Interviewer: What is the target?

Designer: A putative ScnA-like protein from Pseudomonadota, possibly just one domain of it. Every structure and outcome here is a computed view of the interface, not a laboratory measurement.

Interviewer: The target reads: MPLFHAGERIRVLDLGKAGHVRIPAYVRGHVGTVVQFCGVFLNPEDLAIGNAGGCVVGCYRVEFLQTDLWTDYSEYPDDTLVTEIYEHWMEPAHG

The starting antibody Fv reads: VH: QVQLVQSGAEVKKPGASVKVSCKASGYTFTQYSIHWVRQAPGQGLEWMGNIYVPRGLTNYAEKFKNRVTMTRDTSISTAYMELSRLRSDDTAVYYCARSDKESLIAYWGQGTLVTVSS VL: DIVMTQSPLSLPVTPGEPASISCRSSQNLQHRSGNTYLEWYLQKPGQSPQLLIYKVSNRLSGVPDRFSGSGSGTDFTLKISRVEAEDVGVYYCFQSLQLPYTFGQGTKVEIK

Predicted complex (target, then binder):
Amino acid sequence: MPLFHAGERIRVLDLGKAGHVRIPAYVRGHVGTVVQFCGVFLNPEDLAIGNAGGCVVGCYRVEFLQTDLWTDYSEYPDDTLVTEIYEHWMEPAHG
Amino acid sequence: QVQLVQSGAEVKKPGASVKVSCKASGYTFTQYSIHWVRQAPGQGLEWMGNIYVPRGLTNYAEKFKNRVTMTRDTSISTAYMELSRLRSDDTAVYYCARSDKESLIAYWGQGTLVTVSS
Amino acid sequence: DIVMTQSPLSLPVTPGEPASISCRSSQNLQHRSGNTYLEWYLQKPGQSPQLLIYKVSNRLSGVPDRFSGSGSGTDFTLKISRVEAEDVGVYYCFQSLQLPYTFGQGTKVEIK
């Protein structure tokens, strides 16, 4: 079932979807690390337009280093942001 | 300059353990994962596993899962690979390597020869 | 596990001549994102491996343009348009799509 394991590096895709999406713009294109698989849920993009009959997708907690998200962030290099990312927004990354 | 400097060669007897260190410099240690790859004499490369430095999360190749432990000490920017219950076919050069944005294994340490002989 | 199979395993070449190395994977290396996770490494005698090419065809900065990668799906090729003495060593293909990551067996390129 899960495509990604804890410790795996992933890149958040930019799918260009219109409408209500749950992926913050500031993580798109950035590399994070899977820290937990959260389960399988109805696609929130379908739910946002009222489609409860959509497919289910995997949901992951993904950790981003703040220094990777913001070019001017240097105060605490170990600072992180953790957010939930759905599988269809993720690809393998290594950096 | 990104550098990964590994500990020196080791000679071990079957049944023992070895712990290889990999000291990183020239970058922020917590920003990149460390991978371990080995190469038996005259043989090809074999990926053993990796460690995500901030949380210590590891992934191991199944072949090594019950004998390998990968750790790190962020206070001295050093990663470690420990292999237990050594056998003669564990004789190899062990490399640490750092990822980058483009590839899994971009910067390599110099390698550490571990010889297992009775 | 994804098995990576290289051919030939030994490739003696005459300097100035082209060389071609084949790599075949047991599974498609393309992710649904469109990216294909195939890399090429060179290990020169007595040295650590070095990255040459990532994502099938992208040369790492500093790699001479006589090296080129191509292929898709499960079949990939590394070409050296004119082999030079400094190109000797063992070439490895490598998949970074899914755990455990795996290398091909290596192709030893040497001057005859």

Numbering runs sequentially along each chain. Where is the site?

Designer: It spans the target's N-terminal segment, strands bearing Arg9 and Glu63, and the tail from Glu91 to Gly95.

Interviewer: Is binding lost with tyrosine in place of heavy Ser33?

Designer: Yes, predicted binding falls sharply. This CDR-H1 serine only grazes target Arg9, and tyrosine yields no reliable pose, perhaps because the ring lacks room.

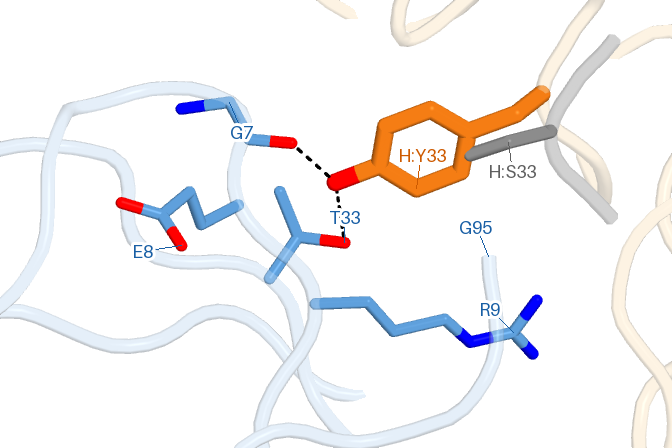
Tyrosine (orange) in place of heavy Ser33 (gray), near target Gly7 and Arg9 (blue). These views use one predicted model apiece and draw its polar contacts as dashes; the discussion ignores those that don't recur across predictions.

Interviewer: Does valine in place of heavy Tyr52 hurt?

Designer: Yes, badly, the prediction says. The CDR-H2 tyrosine rests against target Thr33 and Glu63, hydrogen-bonding to the latter. Valine lacks that reach and hydroxyl, and the pose becomes uncertain.

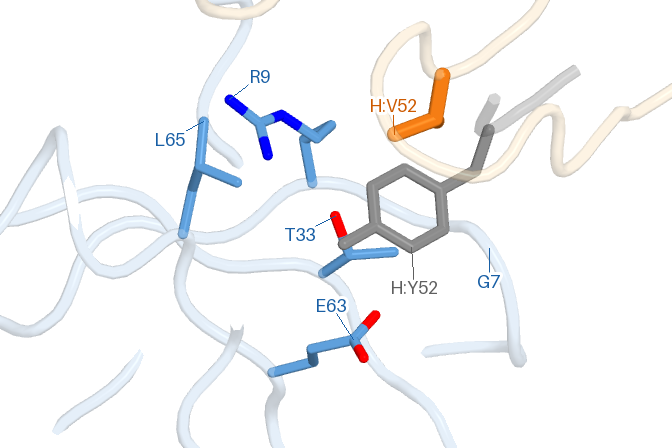
Valine in place of heavy Tyr52, near target Thr33 and Glu63.

Interviewer: What is expected of threonine in place of heavy Leu57?

Designer: Likely severe impairment. This CDR-H2 leucine covers target Ala6, Gly7 and Val35. Shorter, polar threonine probably suits that nonpolar patch poorly, and no dependable pose emerges.

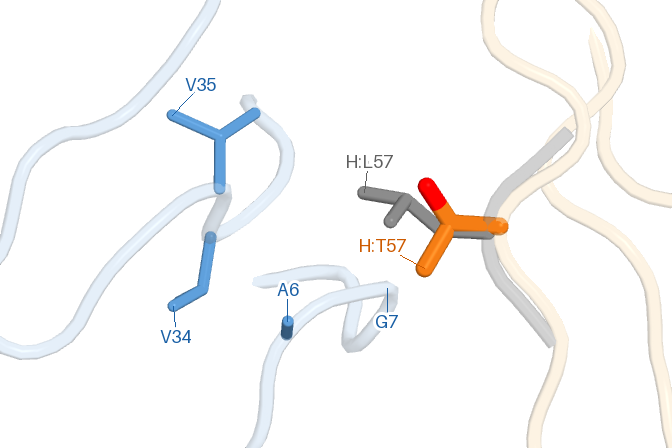
Threonine in place of heavy Leu57, overlaid on the earlier pose near target Ala6 and Val35.

Interviewer: Should arginine in place of heavy Leu104 boost binding?

Designer: No, expect little change. CDR-H3 gives up leucine's packing on target His94, and arginine just brushes Gly95. A new salt bridge from heavy Lys101 to target Asp68 may compensate.

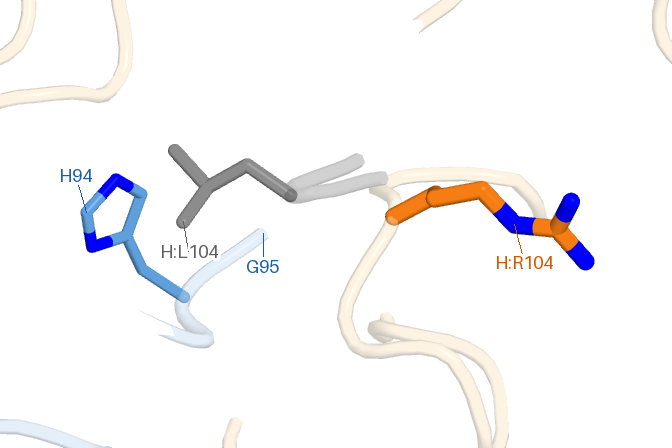
Arginine in place of heavy Leu104, near target His94 and Gly95.

Interviewer: Is binding unchanged with asparagine in place of heavy Leu104 and isoleucine in place of light Arg32?

Designer: No, predicted binding plunges, leaving no trustworthy pose. Isoleucine cannot make the CDR-L1 arginine's salt bridge to target Glu87, and the leucine against His94 goes too, so neither takes sole blame.

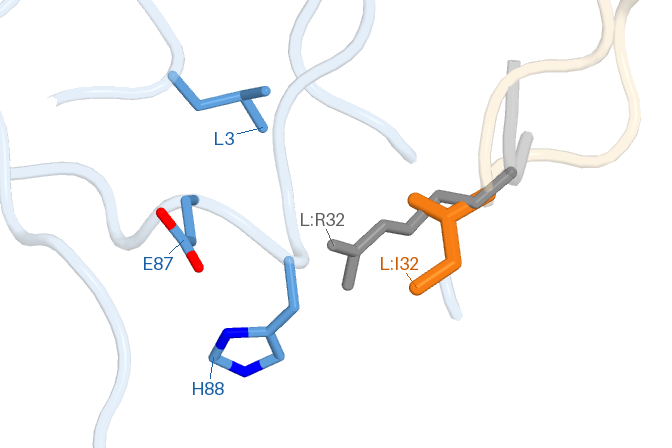
Isoleucine in place of light Arg32, near target Glu87 and His88.

Interviewer: Is binding lost with threonine in place of heavy Lys101?

Designer: No, it is predicted to hold. The CDR-H3 lysine's backbone bond to target Arg11 fades to a light touch, and heavy Gln31 loses its bond to target Thr67. Neither seems essential.

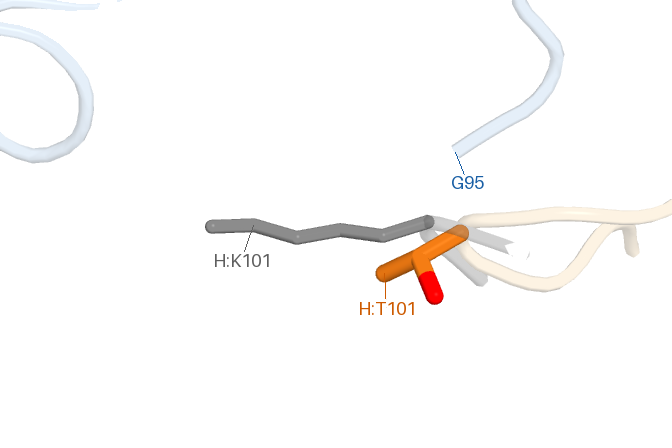
Threonine in place of heavy Lys101, near target Gly95.

Interviewer: Does asparagine in place of heavy Ser33 hurt?

Designer: No, it helps in the model. Where serine hardly reaches, asparagine lies against target Arg9 and hydrogen-bonds to Gly7's backbone. A modest polar extension apparently fits where tyrosine does not. This becomes the incumbent.

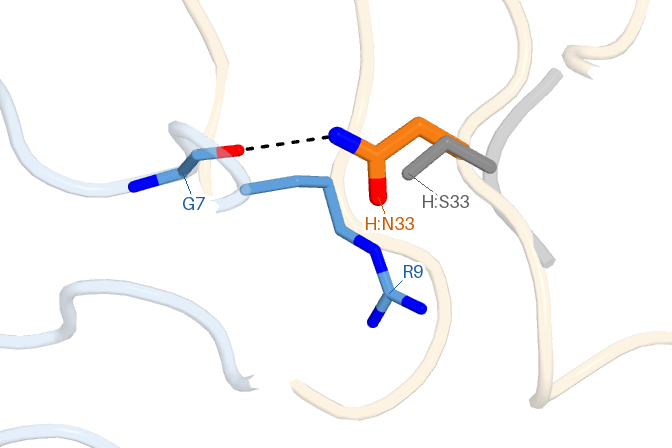
Asparagine in place of heavy Ser33, near target Gly7 and Arg9.

Interviewer: What is expected of phenylalanine in place of light His31?

Designer: A likely improvement, and it is carried forward. The CDR-L1 ring keeps histidine's contacts with target Glu91 and Pro92 and adds Leu3 and Phe4, hydrophobic neighbours that plausibly prefer a nonpolar partner.

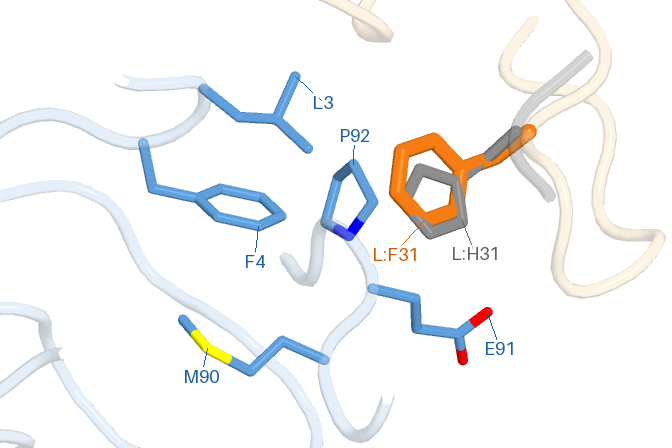
Phenylalanine in place of light His31, near target Leu3, Phe4 and Pro92.

Interviewer: Should I expect a boost from aspartate in place of heavy Ser99 with glycine in place of heavy Ser103?

Designer: Yes, a boost is likely, and both join the incumbent. In CDR-H3, position 99 trades a hydrogen bond to target His94's backbone for a salt bridge with Arg9. Position 103, previously just skimming His94, now bonds to it through its backbone. Heavy Asn33 loses its Gly7 and Arg9 contacts. The credit belongs to the pair.

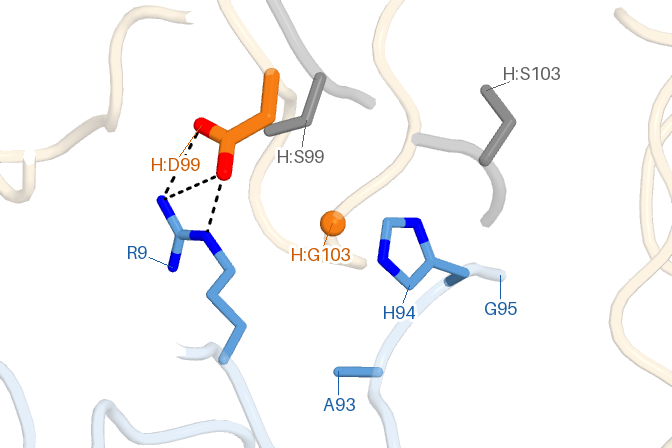
Aspartate and glycine in place of heavy Ser99 and Ser103, near target Arg9 and His94.

Interviewer: Does valine in place of heavy Leu104 leave binding unchanged?

Designer: No, predicted binding drops. Leucine now lies against target His94 and Gly95, while valine scarcely reaches His94, and contacts with Arg9 thin out. Since arginine is tolerated earlier, length may matter more than hydrophobicity.

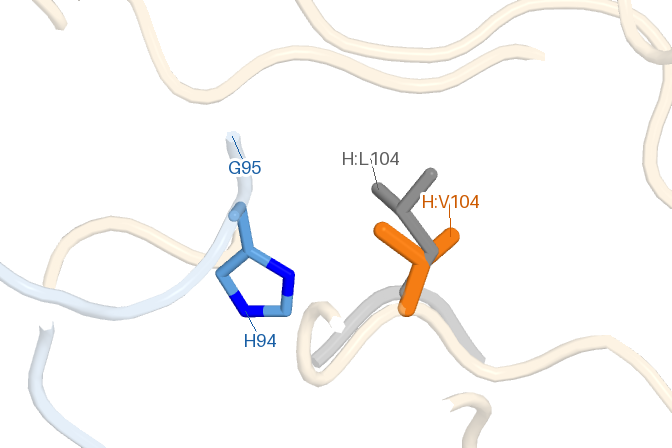
Valine in place of heavy Leu104, near target His94 and Gly95.

Interviewer: Is binding lost with leucine in place of light Ser96?

Designer: No, it is preserved in the model, and serine stays. Both CDR-L3 residues touch target His94. Leucine adds a backbone bond to it, but light Tyr101 loses its own bond there, perhaps an even trade.

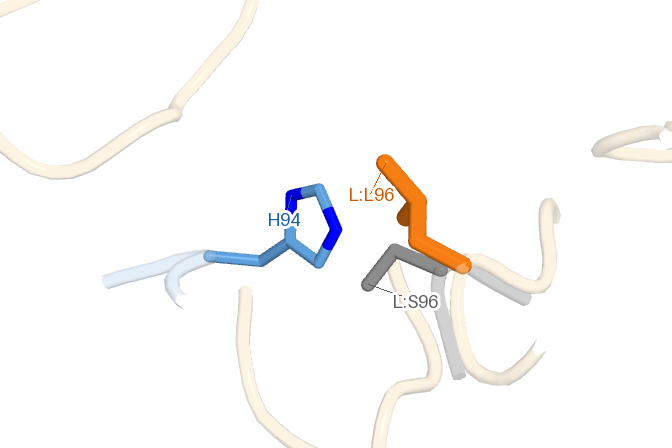
Leucine in place of light Ser96, near target His94.

Interviewer: Does it hurt to have leucine in place of heavy Glu102 and aspartate in place of heavy Gly103?

Designer: Yes, predicted binding suffers. In CDR-H3, leucine reaches target Val31 but forfeits glutamate's salt bridge with Arg11. Aspartate meets Arg9 but loses glycine's bond to His94. Either loss could be responsible.

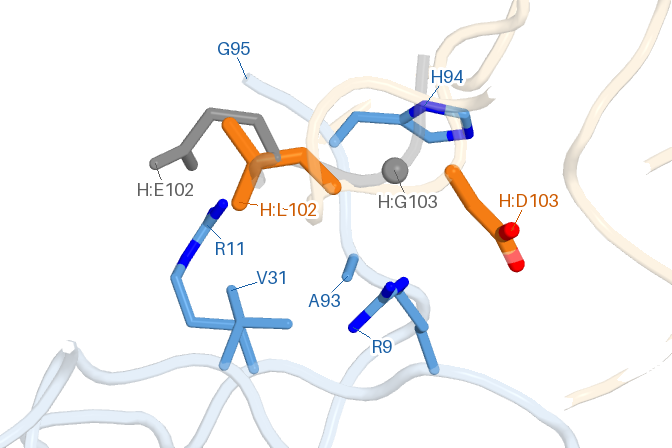
Leucine and aspartate in place of heavy Glu102 and Gly103, near target Arg9, Arg11 and His94.

Interviewer: What is expected of proline in place of heavy Gly103 with tyrosine in place of light Phe31?

Designer: Likely far weaker binding than the incumbent's. Proline, rigid and lacking a backbone NH, loses the His94 bond and keeps no stable contact. Tyrosine bonds to target Met90's backbone but leaves Phe4. This step cannot separate their effects.

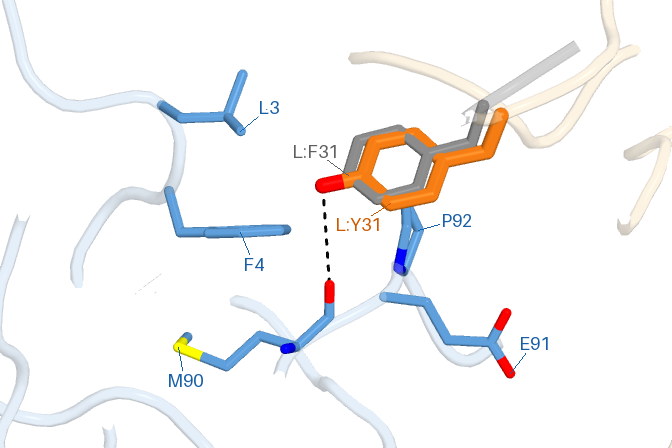
Tyrosine in place of light Phe31, near target Phe4 and Met90.

Interviewer: Should phenylalanine in place of light Leu97 boost binding?

Designer: No, expect about the same. Both CDR-L3 residues merely skim target Pro92. Light Arg32 loses its Glu87 salt bridge, suggesting that bridge is dispensable here.

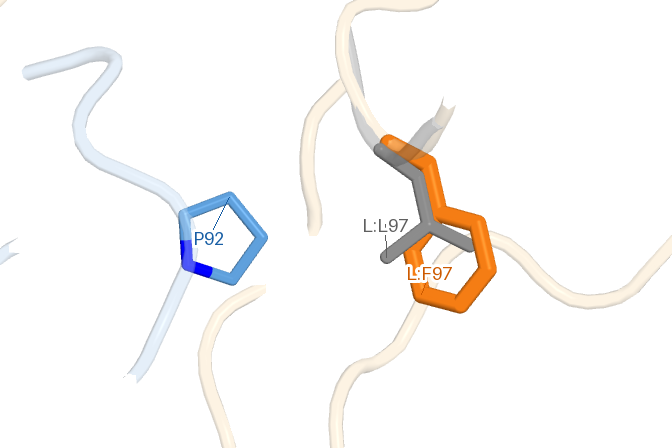
Phenylalanine in place of light Leu97, near target Pro92.

Interviewer: Does tyrosine in place of heavy Gln31 leave binding unchanged?

Designer: Yes, essentially, as modelled. Either CDR-H1 residue leans on target Leu65 and hydrogen-bonds to Arg9 and Pro77's backbone, so the ring seems to add nothing.

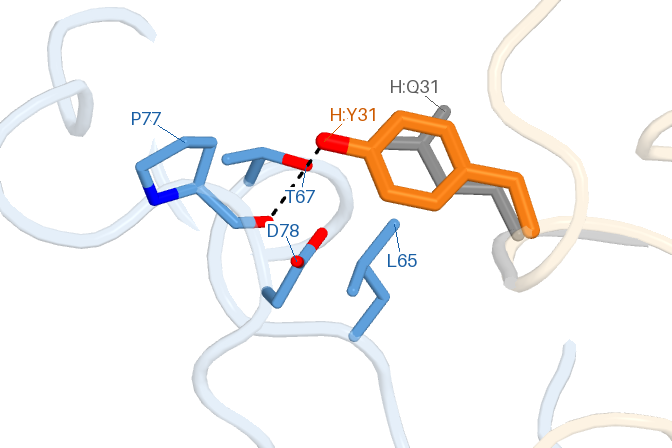
Tyrosine in place of heavy Gln31, near target Leu65 and Pro77.

Interviewer: Is binding lost with proline in place of heavy Leu57 and serine in place of heavy Gly103?

Designer: Yes, predicted binding declines steeply. Proline keeps target Ala6 but loses Val35, serine gives up the His94 bond, and heavy Lys101 parts from target Asp68. Both substitutions may contribute.

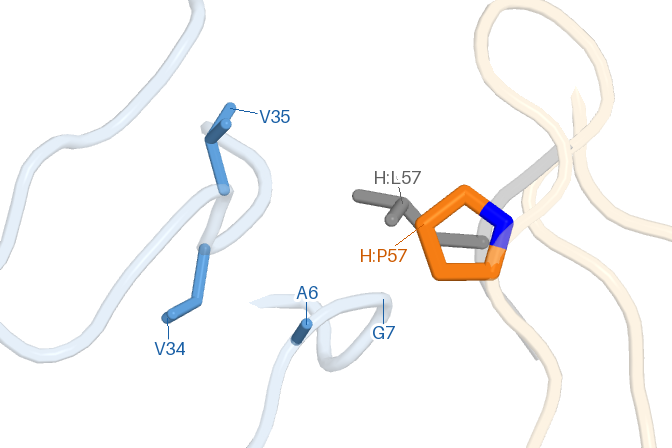
Proline in place of heavy Leu57, near target Ala6 and Val35.

Interviewer: Does tryptophan in place of light Tyr37 hurt?

Designer: Yes, it is predicted to. Tryptophan still presses against target Pro92 and His94, but the CDR-L1 tyrosine's hydrogen bonds to Glu91 and Pro92's backbone vanish. The hydroxyl probably matters.

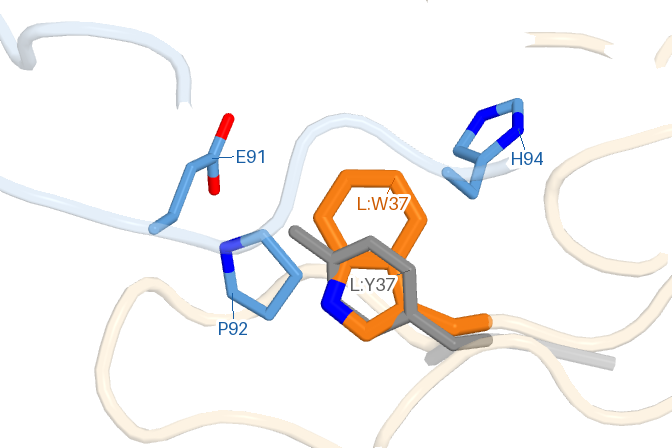
Tryptophan in place of light Tyr37, near target Glu91, Pro92 and His94.

Interviewer: What is expected of leucine in place of heavy Asn50?

Designer: Likely comparable binding, so the incumbent stays. This CDR-H2 position moves from grazing target Gly7 to resting on it, possibly offset by light Leu99 leaving target His5.

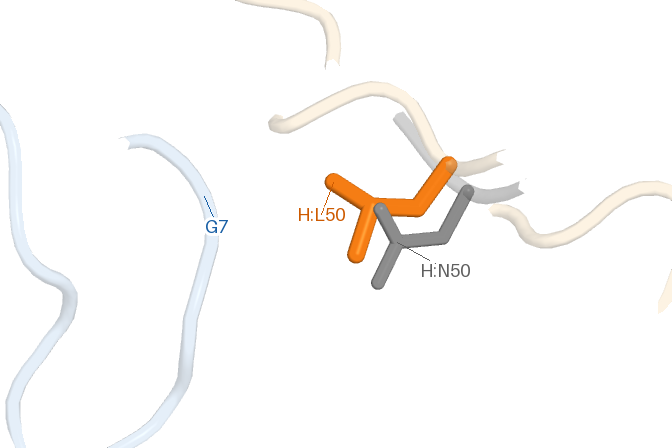
Leucine in place of heavy Asn50, near target Gly7.

Interviewer: Which design is best overall?

Designer: The one with heavy Asn33, Asp99 and Gly103 and light Phe31. Its interface is confidently modelled, and its predicted binding far exceeds the start's. It reads: VH: QVQLVQSGAEVKKPGASVKVSCKASGYTFTQYNIHWVRQAPGQGLEWMGNIYVPRGLTNYAEKFKNRVTMTRDTSISTAYMELSRLRSDDTAVYYCARDDKEGLIAYWGQGTLVTVSS VL: DIVMTQSPLSLPVTPGEPASISCRSSQNLQFRSGNTYLEWYLQKPGQSPQLLIYKVSNRLSGVPDRFSGSGSGTDFTLKISRVEAEDVGVYYCFQSLQLPYTFGQGTKVEIK

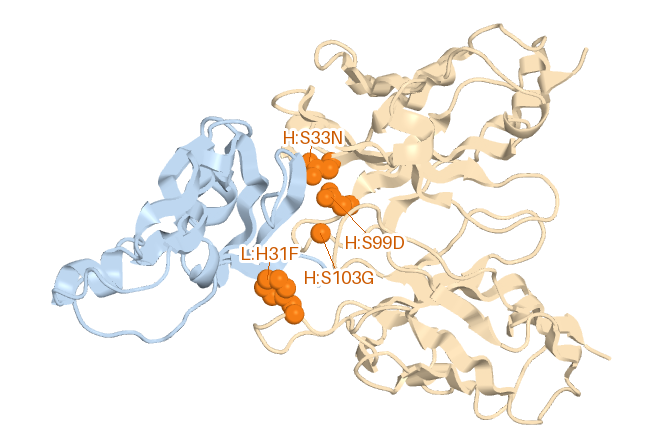
The final complex, with the target pale blue, the binder pale orange and changed side chains as orange spheres.

Interviewer: What does this target want from a binder?

Designer: On the heavy chain, the predictions favor Tyr52 against target Thr33 and Glu63, Leu57 over Ala6 and Val35, a modest polar residue at 33 and a long side chain at 104. They also favor acidic Asp99 and Glu102 facing target Arg9 and Arg11, with Gly103 beside His94, though the evidence for these comes from paired substitutions. On the light chain, they favor a nonpolar ring at 31 against target Leu3 and Phe4, and Tyr37's hydroxyl by Glu91.

They argue against a bulky ring at heavy 33, shortening heavy 52, 57 or 104, and tryptophan at light 37. Every pair that replaces heavy Gly103 also fares worse. Extra bulk at heavy 31 or light 96 or 97 brings no predicted gain.